The target was the flagellar secretion chaperone FliS, from Bacillaceae.

Target sequence: MDFLTEEWIYQKNSQQLTALLYEGLMECLEEAIAAMKQKDHWKANKQLQKGNDILRRLGAGLRYDAGIIAHQLDALYNYMAERLIEANMKKDVTVAQEVLQLTTTIATAWNEALQNRALSAQASPKQKAAAYEQFITYGE

Starting binder sequence: GLRATLYRDKNGVNNLKITDADGKPVLLLSYDPKTGEYRIRTAADLDDDDYDEDEDGEPMTQEEFLEQMAAAYA

Computed backbone of the complex, before any changes:
């Protein structure tokens, strides 16, 4: 699965990769939280370190020419990474749960953005600038 | 659920505000492009309201926020 997943993500675009990174972050945070509750120190360390690696990848993928949101996301990822380091050092489930909630919030917004673009992307390069689209007008 | 709103205040500081389903602020993330500094404020800080959000332009709609968010990874 590794080769197909990595090549497919790279070829599709960074937006689909971003969605997968958010899902991976949520999964590793959930596994880290469960491991901490079971006092599985080694697994919690591994999953929290994986979470920090995912946050670093999310930051590295930002396009700062997109506008001011890129700086805001970078700051949020740095904050989350610092909180995960604290959660790992103290084995603090509450701190990890706070990061999971922040991740879920952003991932939900991101999936809404992808869904909105997917409905528009049937009319792809031009349609991002135009307000016209078949499937999006179903509600408007 | 939580909602995210983006806006620029009177000092040119860019703000990302996260609110709960009742519209109460949960988190405010600020970026000052003049200094490159970031600031994170929690719900308690937002209740004190040391930030004036209505002095320089209007906040982005959630739709505009989602557009910029998608563009950040385009």
């Amino acid at each position: 699965m590794d080769f197909l997943t990595e090549e497919w993500i790279y070829q599709k675009n960074s937006q689909q990769l971003t969605a997968l990174l958010y899902e991976g972050l949520m999964e590793c945070l959930e596994e880290a939280i469960a491991a901490m509750k079971q006092k599985d120190h080694w697994k919690a360390n591994k999953q929290l370190q994986k979470g920090n690696d995912i946050l670093r990848r999310l930051g590295a993928g930002l396009r700062y020419d997109a506008g001011i949101i890129a700086h805001q996301l970078d700051a949020l990822y740095n904050y989350m990474a610092e909180r995960l380091i604290e959660a790992n050092m103290k084995k603090d489930v509450t701190v990890a749960q706070e990061v999971l909630q922040l991740t879920t919030t952003i991932a939900t917004a991101w999936n809404e953005a992808l869904q909105n673009r997917a409905l528009s992307a049937q009319a792809s390069p031009k349609q991002k600038a135009a307000a016209y689209e078949q499937f999006i007008t179903y509600g408007e | 659920g939580l909602r995210a709103t983006l806006y620029r205040d009177k000092n040119g500081v860019n703000n990302l505000k996260i609110t709960d389903a009742d519209g109460k602020p949960v988190l405010l993330l600020s970026y000052d492009p003049k200094t490159g500094e970031y600031r994170i404020r929690t719900a308690a800080d937002l209740d004190d309201d040391d930030y004036d959000e209505d002095e320089d332009g209007e906040p982005m709609t959630q739709e505009e926020f989602l557009e910029q968010m998608a563009a950040a990874y385009a």

All structures and binding outcomes described here came from computational prediction rather than measurement.

## Variant 1

The first replacements in the binder were A4M, L66E and M69F. Ala4, on the first strand, had no lasting target contact. On the second helix, Leu66 lay against target Glu112 and Ala113, and Met69 against target Ile106, Ala109 and Trp110.

Predicted binding was far stronger, and this variant became the running best. Met4 reached target Thr105 and Ile106, while Phe69 kept the methionine's partners and added Tyr22, Ile69 and Leu73. Glu66 hydrogen-bonded to target Asn116 but sat near the like-charged Glu112. Fuller hydrophobic packing probably helped, though no single replacement could be credited.

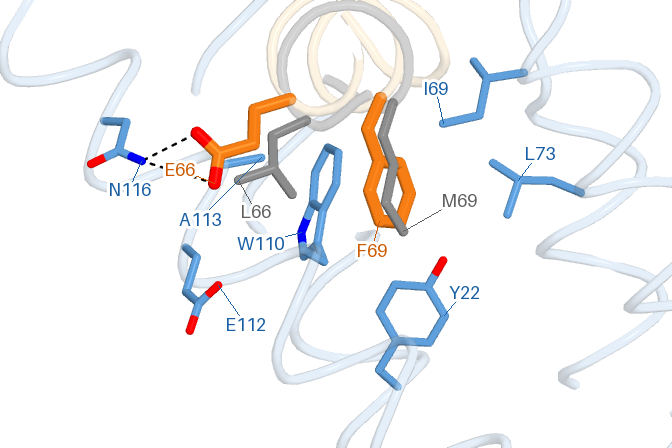
M69F and L66E near target Tyr22, Trp110, Glu112 and Asn116, with old side chains gray, new ones orange and target residues blue. These views use one predicted model apiece and draw its polar contacts as dashes; the text counts only contacts that most of the models share.

## Variant 2

This variant combined L27H, L29S, F69Y and A70L. On the binder's third strand, Leu27 touched target Tyr79, and Leu29 touched Gln72, Ala75 and Leu76. Phe69 occupied the hydrophobic patch around target Trp110, and Ala70 met Gln15 and Arg117.

It ranked far below the running best. His27 and Ser29 made no steady contact, although Tyr69 gained hydrogen bonds and Leu70 spread across target Trp110, Ala113 and Leu114. Losing the two strand leucines, or burying a hydroxyl at position 69, may have outweighed those gains.

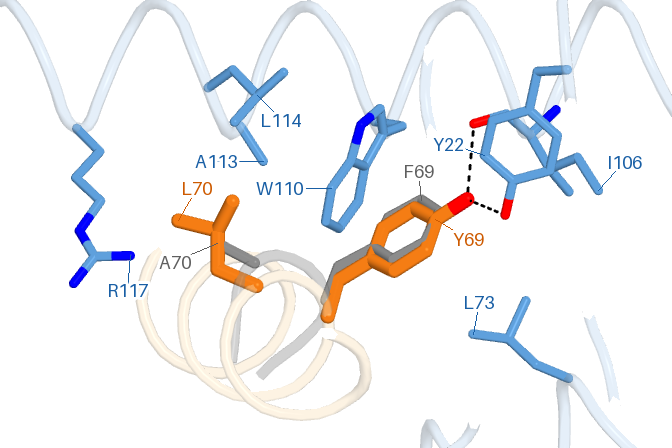
F69Y and A70L beside target Tyr22, Ile106, Trp110 and Leu114.

## Variant 3

Next came S30L, F69D and A72H. Binder Ser30 grazed target Gln72, Phe69 packed against Trp110 and its neighbors, and Ala72 shared a backbone hydrogen bond with Arg63.

The variant scored far below the running best. The model could not place it confidently, so its contacts were unknown. Burying charged aspartate in a hydrophobic patch is costly, making F69D a plausible but unproven cause.

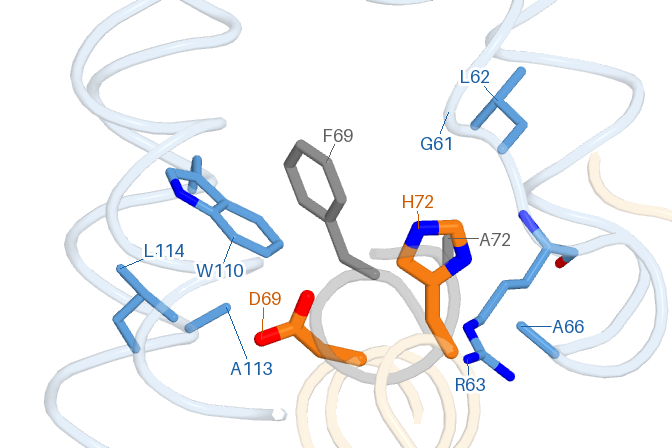
F69D and A72H, laid onto the earlier design's pose, near target Arg63, Ala66 and Trp110.

## Variant 4

N14Y was paired with A70L. Asn14, on the binder's second strand, rested on target Ile68. Ala70 touched target Arg117 and bonded to Gln15 through its backbone.

The pair ranked higher and was carried forward. Tyr14 stayed on Ile68 and made a backbone hydrogen bond to target Gln72. Leu70 added target Trp110, Ala113 and Leu114, plausibly covering nonpolar surface beyond alanine's reach. A70L had also been in variant 2, suggesting that the other replacements caused that drop.

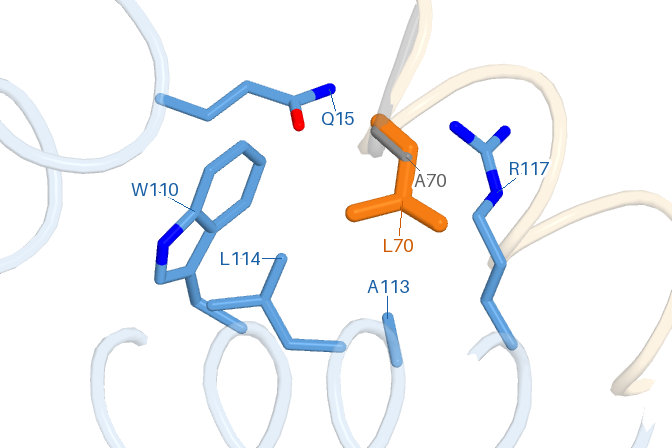
A70L among target Gln15, Trp110, Ala113, Leu114 and Arg117.

## Variant 5

The replacements were T42I, M60I and Y73L. Binder Thr42 brushed target Tyr79, and Met60 brushed Ile68 and Ile69. Tyr73 nestled among target Thr18, Leu58, Gly61, Leu62 and Trp110, hydrogen-bonding to Ser14, Tyr77 and the Leu58 backbone.

Predicted binding became much weaker. Leu73 still touched Thr18, Leu62 and Trp110 but lost the tyrosine's hydrogen bonds, gaining a backbone bond to Thr18 instead. Since the other positions had little contact to lose, the missing ring and hydroxyl were the likeliest explanation.

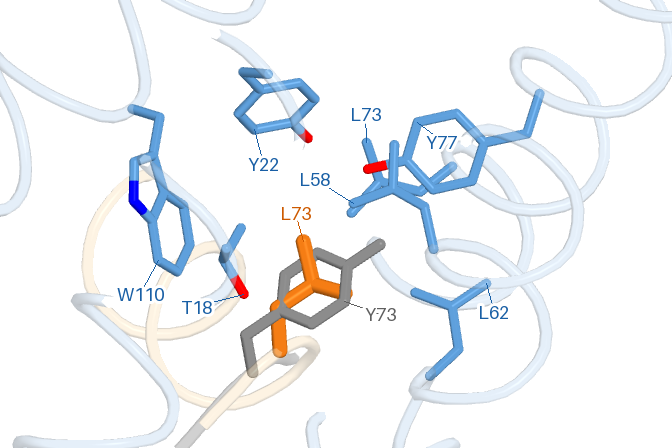
Y73L surrounded by target Thr18, Leu58, Leu62, Tyr77 and Trp110.

## Variant 6

L70E and A74N altered the binder's C-terminal end. Leu70 covered target Trp110, Ala113, Leu114 and Arg117, while Ala74 touched Gln11.

The ranking was essentially unchanged, and the running best stayed. Glu70 traded much of the hydrophobic packing for a salt bridge with target Arg117 and a hydrogen bond to Gln15. Asn74 bonded through its backbone to target Arg63. The polar gains may have balanced the lost packing.

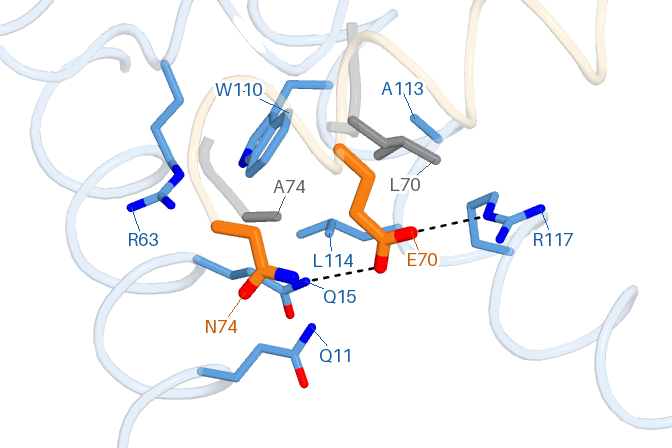
L70E and A74N near target Gln11, Gln15, Arg63 and Arg117.

## Variant 7

Y38T was made alone. Tyr38, on the binder's fourth strand, leaned on target Ala75.

This replacement was expected to help, and it joined the running best. Thr38 only skimmed target His71 and Ala75, while binder Tyr31 gained contact with Gln72 and binder Leu6 lost contacts. These shifts did not clearly explain the gain, though threonine's preference for strands may have contributed.

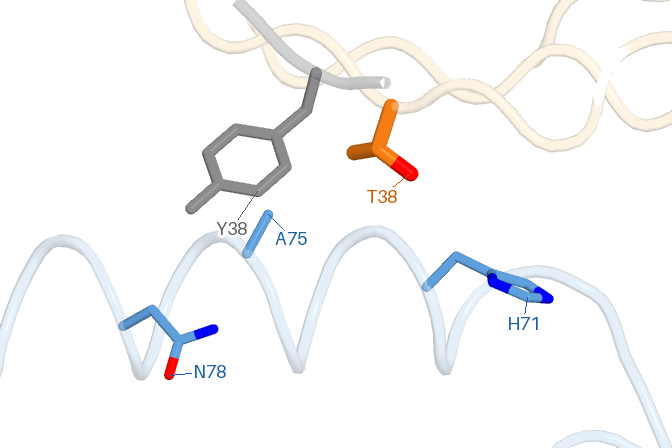
Y38T opposite target His71, Ala75 and Asn78.

## Variant 8

L29V shortened a binder side chain that lay across target Gln72, Ala75 and Leu76.

It scored level with the running best and was not kept. Val29 let go of Ala75 and Leu76 but still packed against Gln72 and formed a backbone hydrogen bond with it. Leucine's extra reach was apparently dispensable.

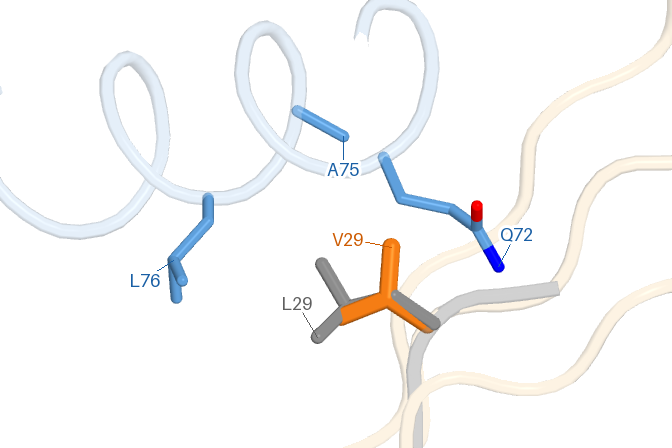
L29V facing target Gln72, Ala75 and Leu76.

## Variant 9

L2M changed the binder's N-terminal loop, where Leu2 met target Gln101, Leu102 and Thr105.

Predicted binding held steady, so leucine remained. Met2 touched the same residues, suggesting that either nonpolar side chain could cover this surface.

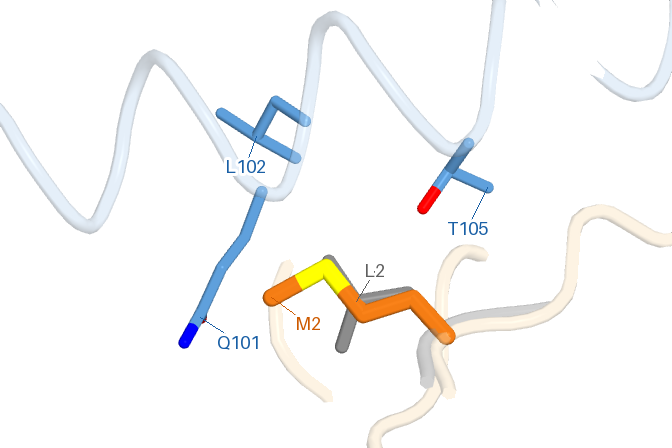
L2M against target Gln101, Leu102 and Thr105.

## Variant 10

N15D came with A74G. Binder Asn15 had only slight contact with target Gln72, while Ala74 touched Gln11 and made a backbone hydrogen bond to Arg63.

The variant ranked lower than the running best. Asp15 stayed marginal, and Gly74 lost the hydrogen bond and most of the packing. Glycine's flexibility may have loosened the terminus, although the new charge at position 15 could also have mattered.

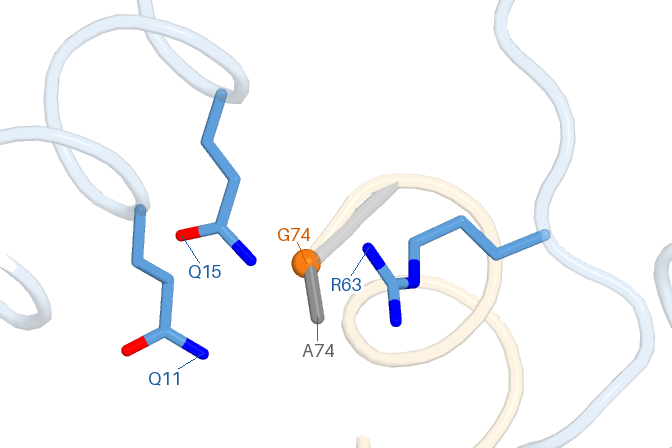
A74G near target Gln11, Gln15 and Arg63.

## Variant 11

Y14L, T38K, Q68F and F69I were introduced together. Binder Tyr14 packed on target Ile68, and Thr38 skimmed His71 and Ala75. Gln68 touched target Ile68 and Ile69, hydrogen-bonding to the former's backbone, while Phe69 met Tyr22, Leu73, Ala109 and Trp110.

The combination was expected to hurt considerably. Leu14 left target Ile68, Phe68 could not make glutamine's hydrogen bond, and binder Ile69 hardly engaged its patch. Those losses probably outweighed a new salt bridge between Lys38 and target Asp74.

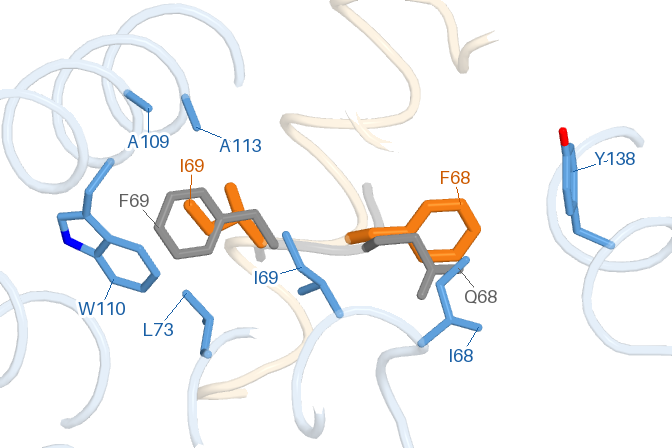
F69I and Q68F beside target Ile68, Ile69, Leu73 and Trp110.

## Variant 12

This variant carried T38N, E66M and Q68H. Binder Thr38 lay lightly on target His71 and Ala75. Glu66 bonded to target Asn116 near Glu112, and Gln68 bonded to the Ile68 backbone.

It ranked alongside the running best without displacing it. Asn38 hydrogen-bonded to the target His71 backbone. Met66 and His68 kept the packing but not the hydrogen bonds, and Met66 removed the like-charge pairing. Gains and losses may have canceled.

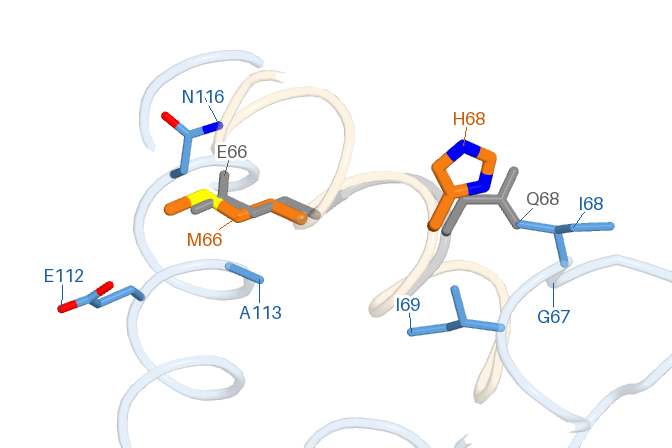
E66M and Q68H near target Ile68, Ile69, Glu112 and Asn116.

## Variant 13

M4A restored the starting residue at binder position 4, where methionine packed against target Ile106.

Predicted binding was far weaker. Ala4 had no lasting contact, and nearby strands lost packing too: binder Leu16 and Leu29 on target Gln72, and binder Ile18 on Leu76. This lone replacement showed that Met4 mattered in the model, perhaps by helping seat the whole sheet.

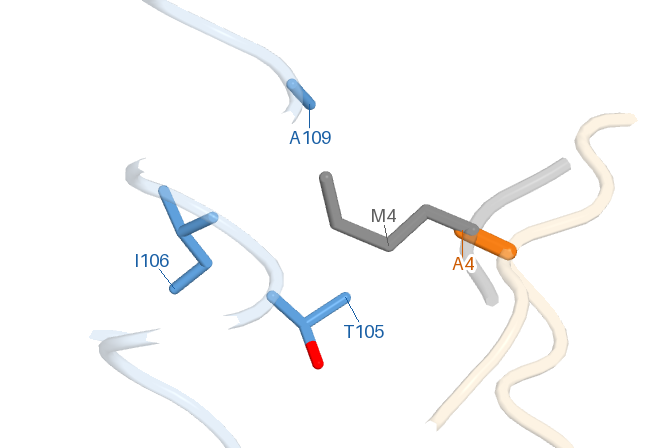
M4A opposite target Thr105, Ile106 and Ala109.

## Variant 14

Here the replacements were I18L, E66Y, Y73Q and A74E. Binder Ile18 touched target Leu76 and Leu102, and Glu66 touched Ala113 and Asn116. Tyr73 filled the site around target Leu58 and Tyr77, while Ala74 met Gln11 and Arg63.

The variant scored well below the running best. Gln73 preserved the hydrogen bonds to Leu58 and Tyr77 but lost packing on Leu58, Gly61 and Leu62, and Leu18 nearly left the target. Tyr66 bonded to target Glu112, and Glu74 formed a salt bridge with Arg117. These polar links seemingly could not make up for the lost packing.

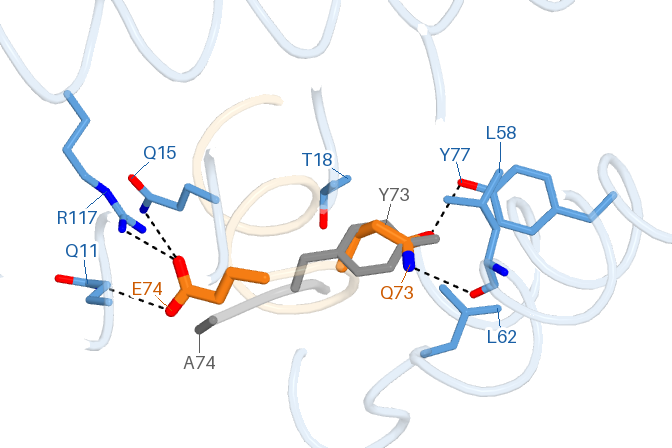
Y73Q and A74E among target Gln15, Leu58, Leu62, Tyr77 and Arg117.

## Variant 15

L29V returned with I40L, M60F and F69L. Binder Leu29 touched target Gln72, Ala75 and Leu76, Ile40 touched Tyr79, and Met60 had no steady partner. Phe69 packed on target Tyr22, Leu73, Ala109 and Trp110.

This set ranked higher and became the running best. Val29 behaved as in variant 8, Leu40 stayed on Tyr79, Phe60 remained off the target, and Leu69 kept only Ala109 and Trp110. The contacts did not explain the improvement; better packing within the binder was one possibility. Position 69 evidently did not require a ring.

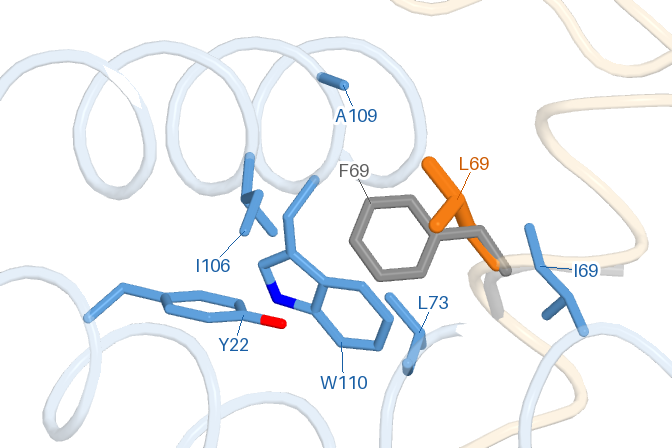
F69L near target Tyr22, Leu73, Ala109 and Trp110.

## Variant 16

L2T put a small polar residue where binder Leu2 covered target Gln101, Leu102 and Thr105.

The ranking hardly moved, and the replacement was not adopted. Thr2 lost Leu102 but hydrogen-bonded to Thr105, plausibly an even exchange.

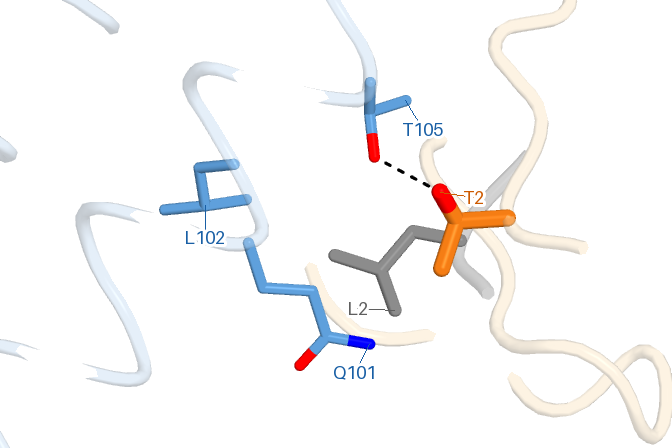
L2T beside target Gln101, Leu102 and Thr105.

## Variant 17

L6Q accompanied F65W. Binder Leu6 grazed target Ile68, Ile69 and Gln72, while Phe65 rested on Ile69.

Predicted binding was about the same, leaving the running best in place. Gln6 hydrogen-bonded to target Gln72, but binder Gln68 lost its bond to the target Ile69 backbone. Trp65 found no additional partner, so its larger ring apparently offered little.

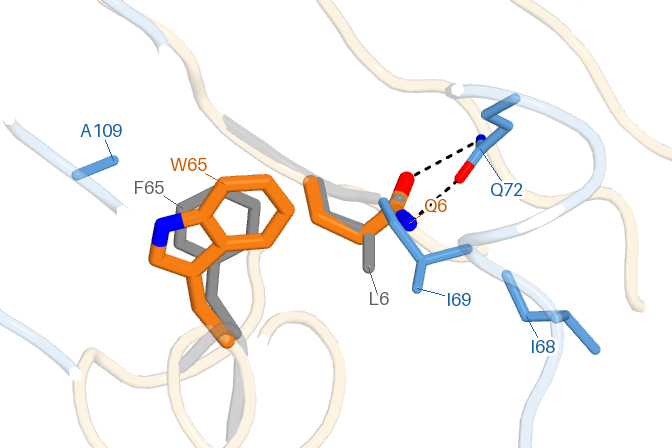
L6Q and F65W around target Ile68, Ile69 and Gln72.

## Variant 18

L16W was combined with L70I. Binder Leu16 touched target Gln72, and Leu70 packed on Trp110, Ala113, Leu114 and Arg117, with a backbone bond to Gln15.

The variant scored on a par with the running best and was set aside. Trp16 additionally reached target Ile69, Leu73 and Leu76, but binder Ile18 lost Leu76. Ile70 kept the packing without the Gln15 bond. The losses may have offset tryptophan's wider reach.

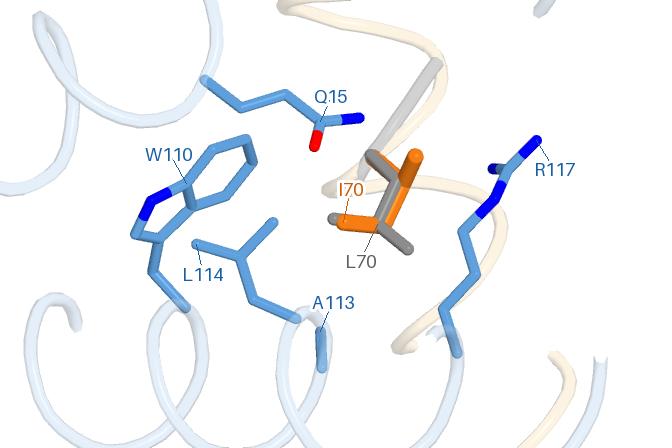
L70I against target Gln15, Trp110, Leu114 and Arg117.

## What the predictions favor

Variant 15 was the best design overall and ranked far above the start. It carried A4M, N14Y, L29V, Y38T, I40L, M60F, L66E, M69L and A70L.

Final binder sequence: GLRMTLYRDKNGVYNLKITDADGKPVLLVSYDPKTGETRLRTAADLDDDDYDEDEDGEPFTQEEFEEQLLAAYA

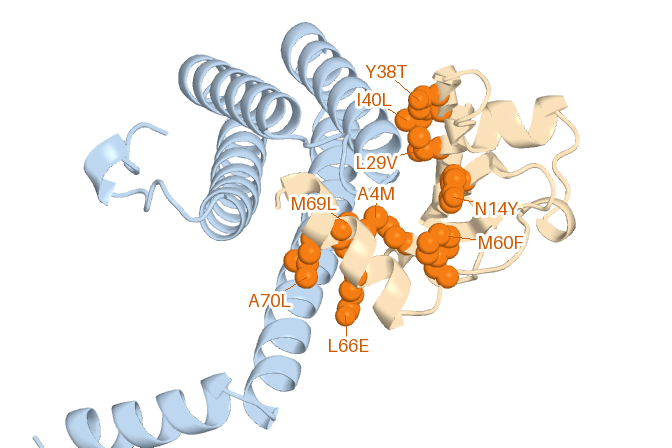
The final complex, with the target pale blue, the binder pale orange and side chains that differ from the start as orange spheres.

The predictions favored hydrophobic packing from both the binder's sheet and its second helix. On the sheet, methionine at position 4, reaching target Ile106, had the clearest support, and threonine outranked tyrosine at 38. The best design also kept Tyr14 on target Ile68 and nonpolar residues at 18, 27, 29 and 40 along target Gln72, Leu76, Tyr79 and Leu102.

On the helix, the predictions favored leucine or phenylalanine at 69, against target Ala109 and Trp110, and tyrosine at 73, combining ring packing with hydrogen bonds to target Leu58 and Tyr77. Position 70 accepted leucine, isoleucine or a glutamate paired with target Arg117. Binder positions 2, 6 and 66 tolerated both polar and nonpolar side chains.

The clearest thing to avoid was alanine at position 4. Replacing Tyr73, putting aspartate, tyrosine or isoleucine at 69, making 27 and 29 polar, or ending on glycine also accompanied weaker predicted binding, though always alongside other replacements. New salt bridges did not rescue variants that lost packing at several positions.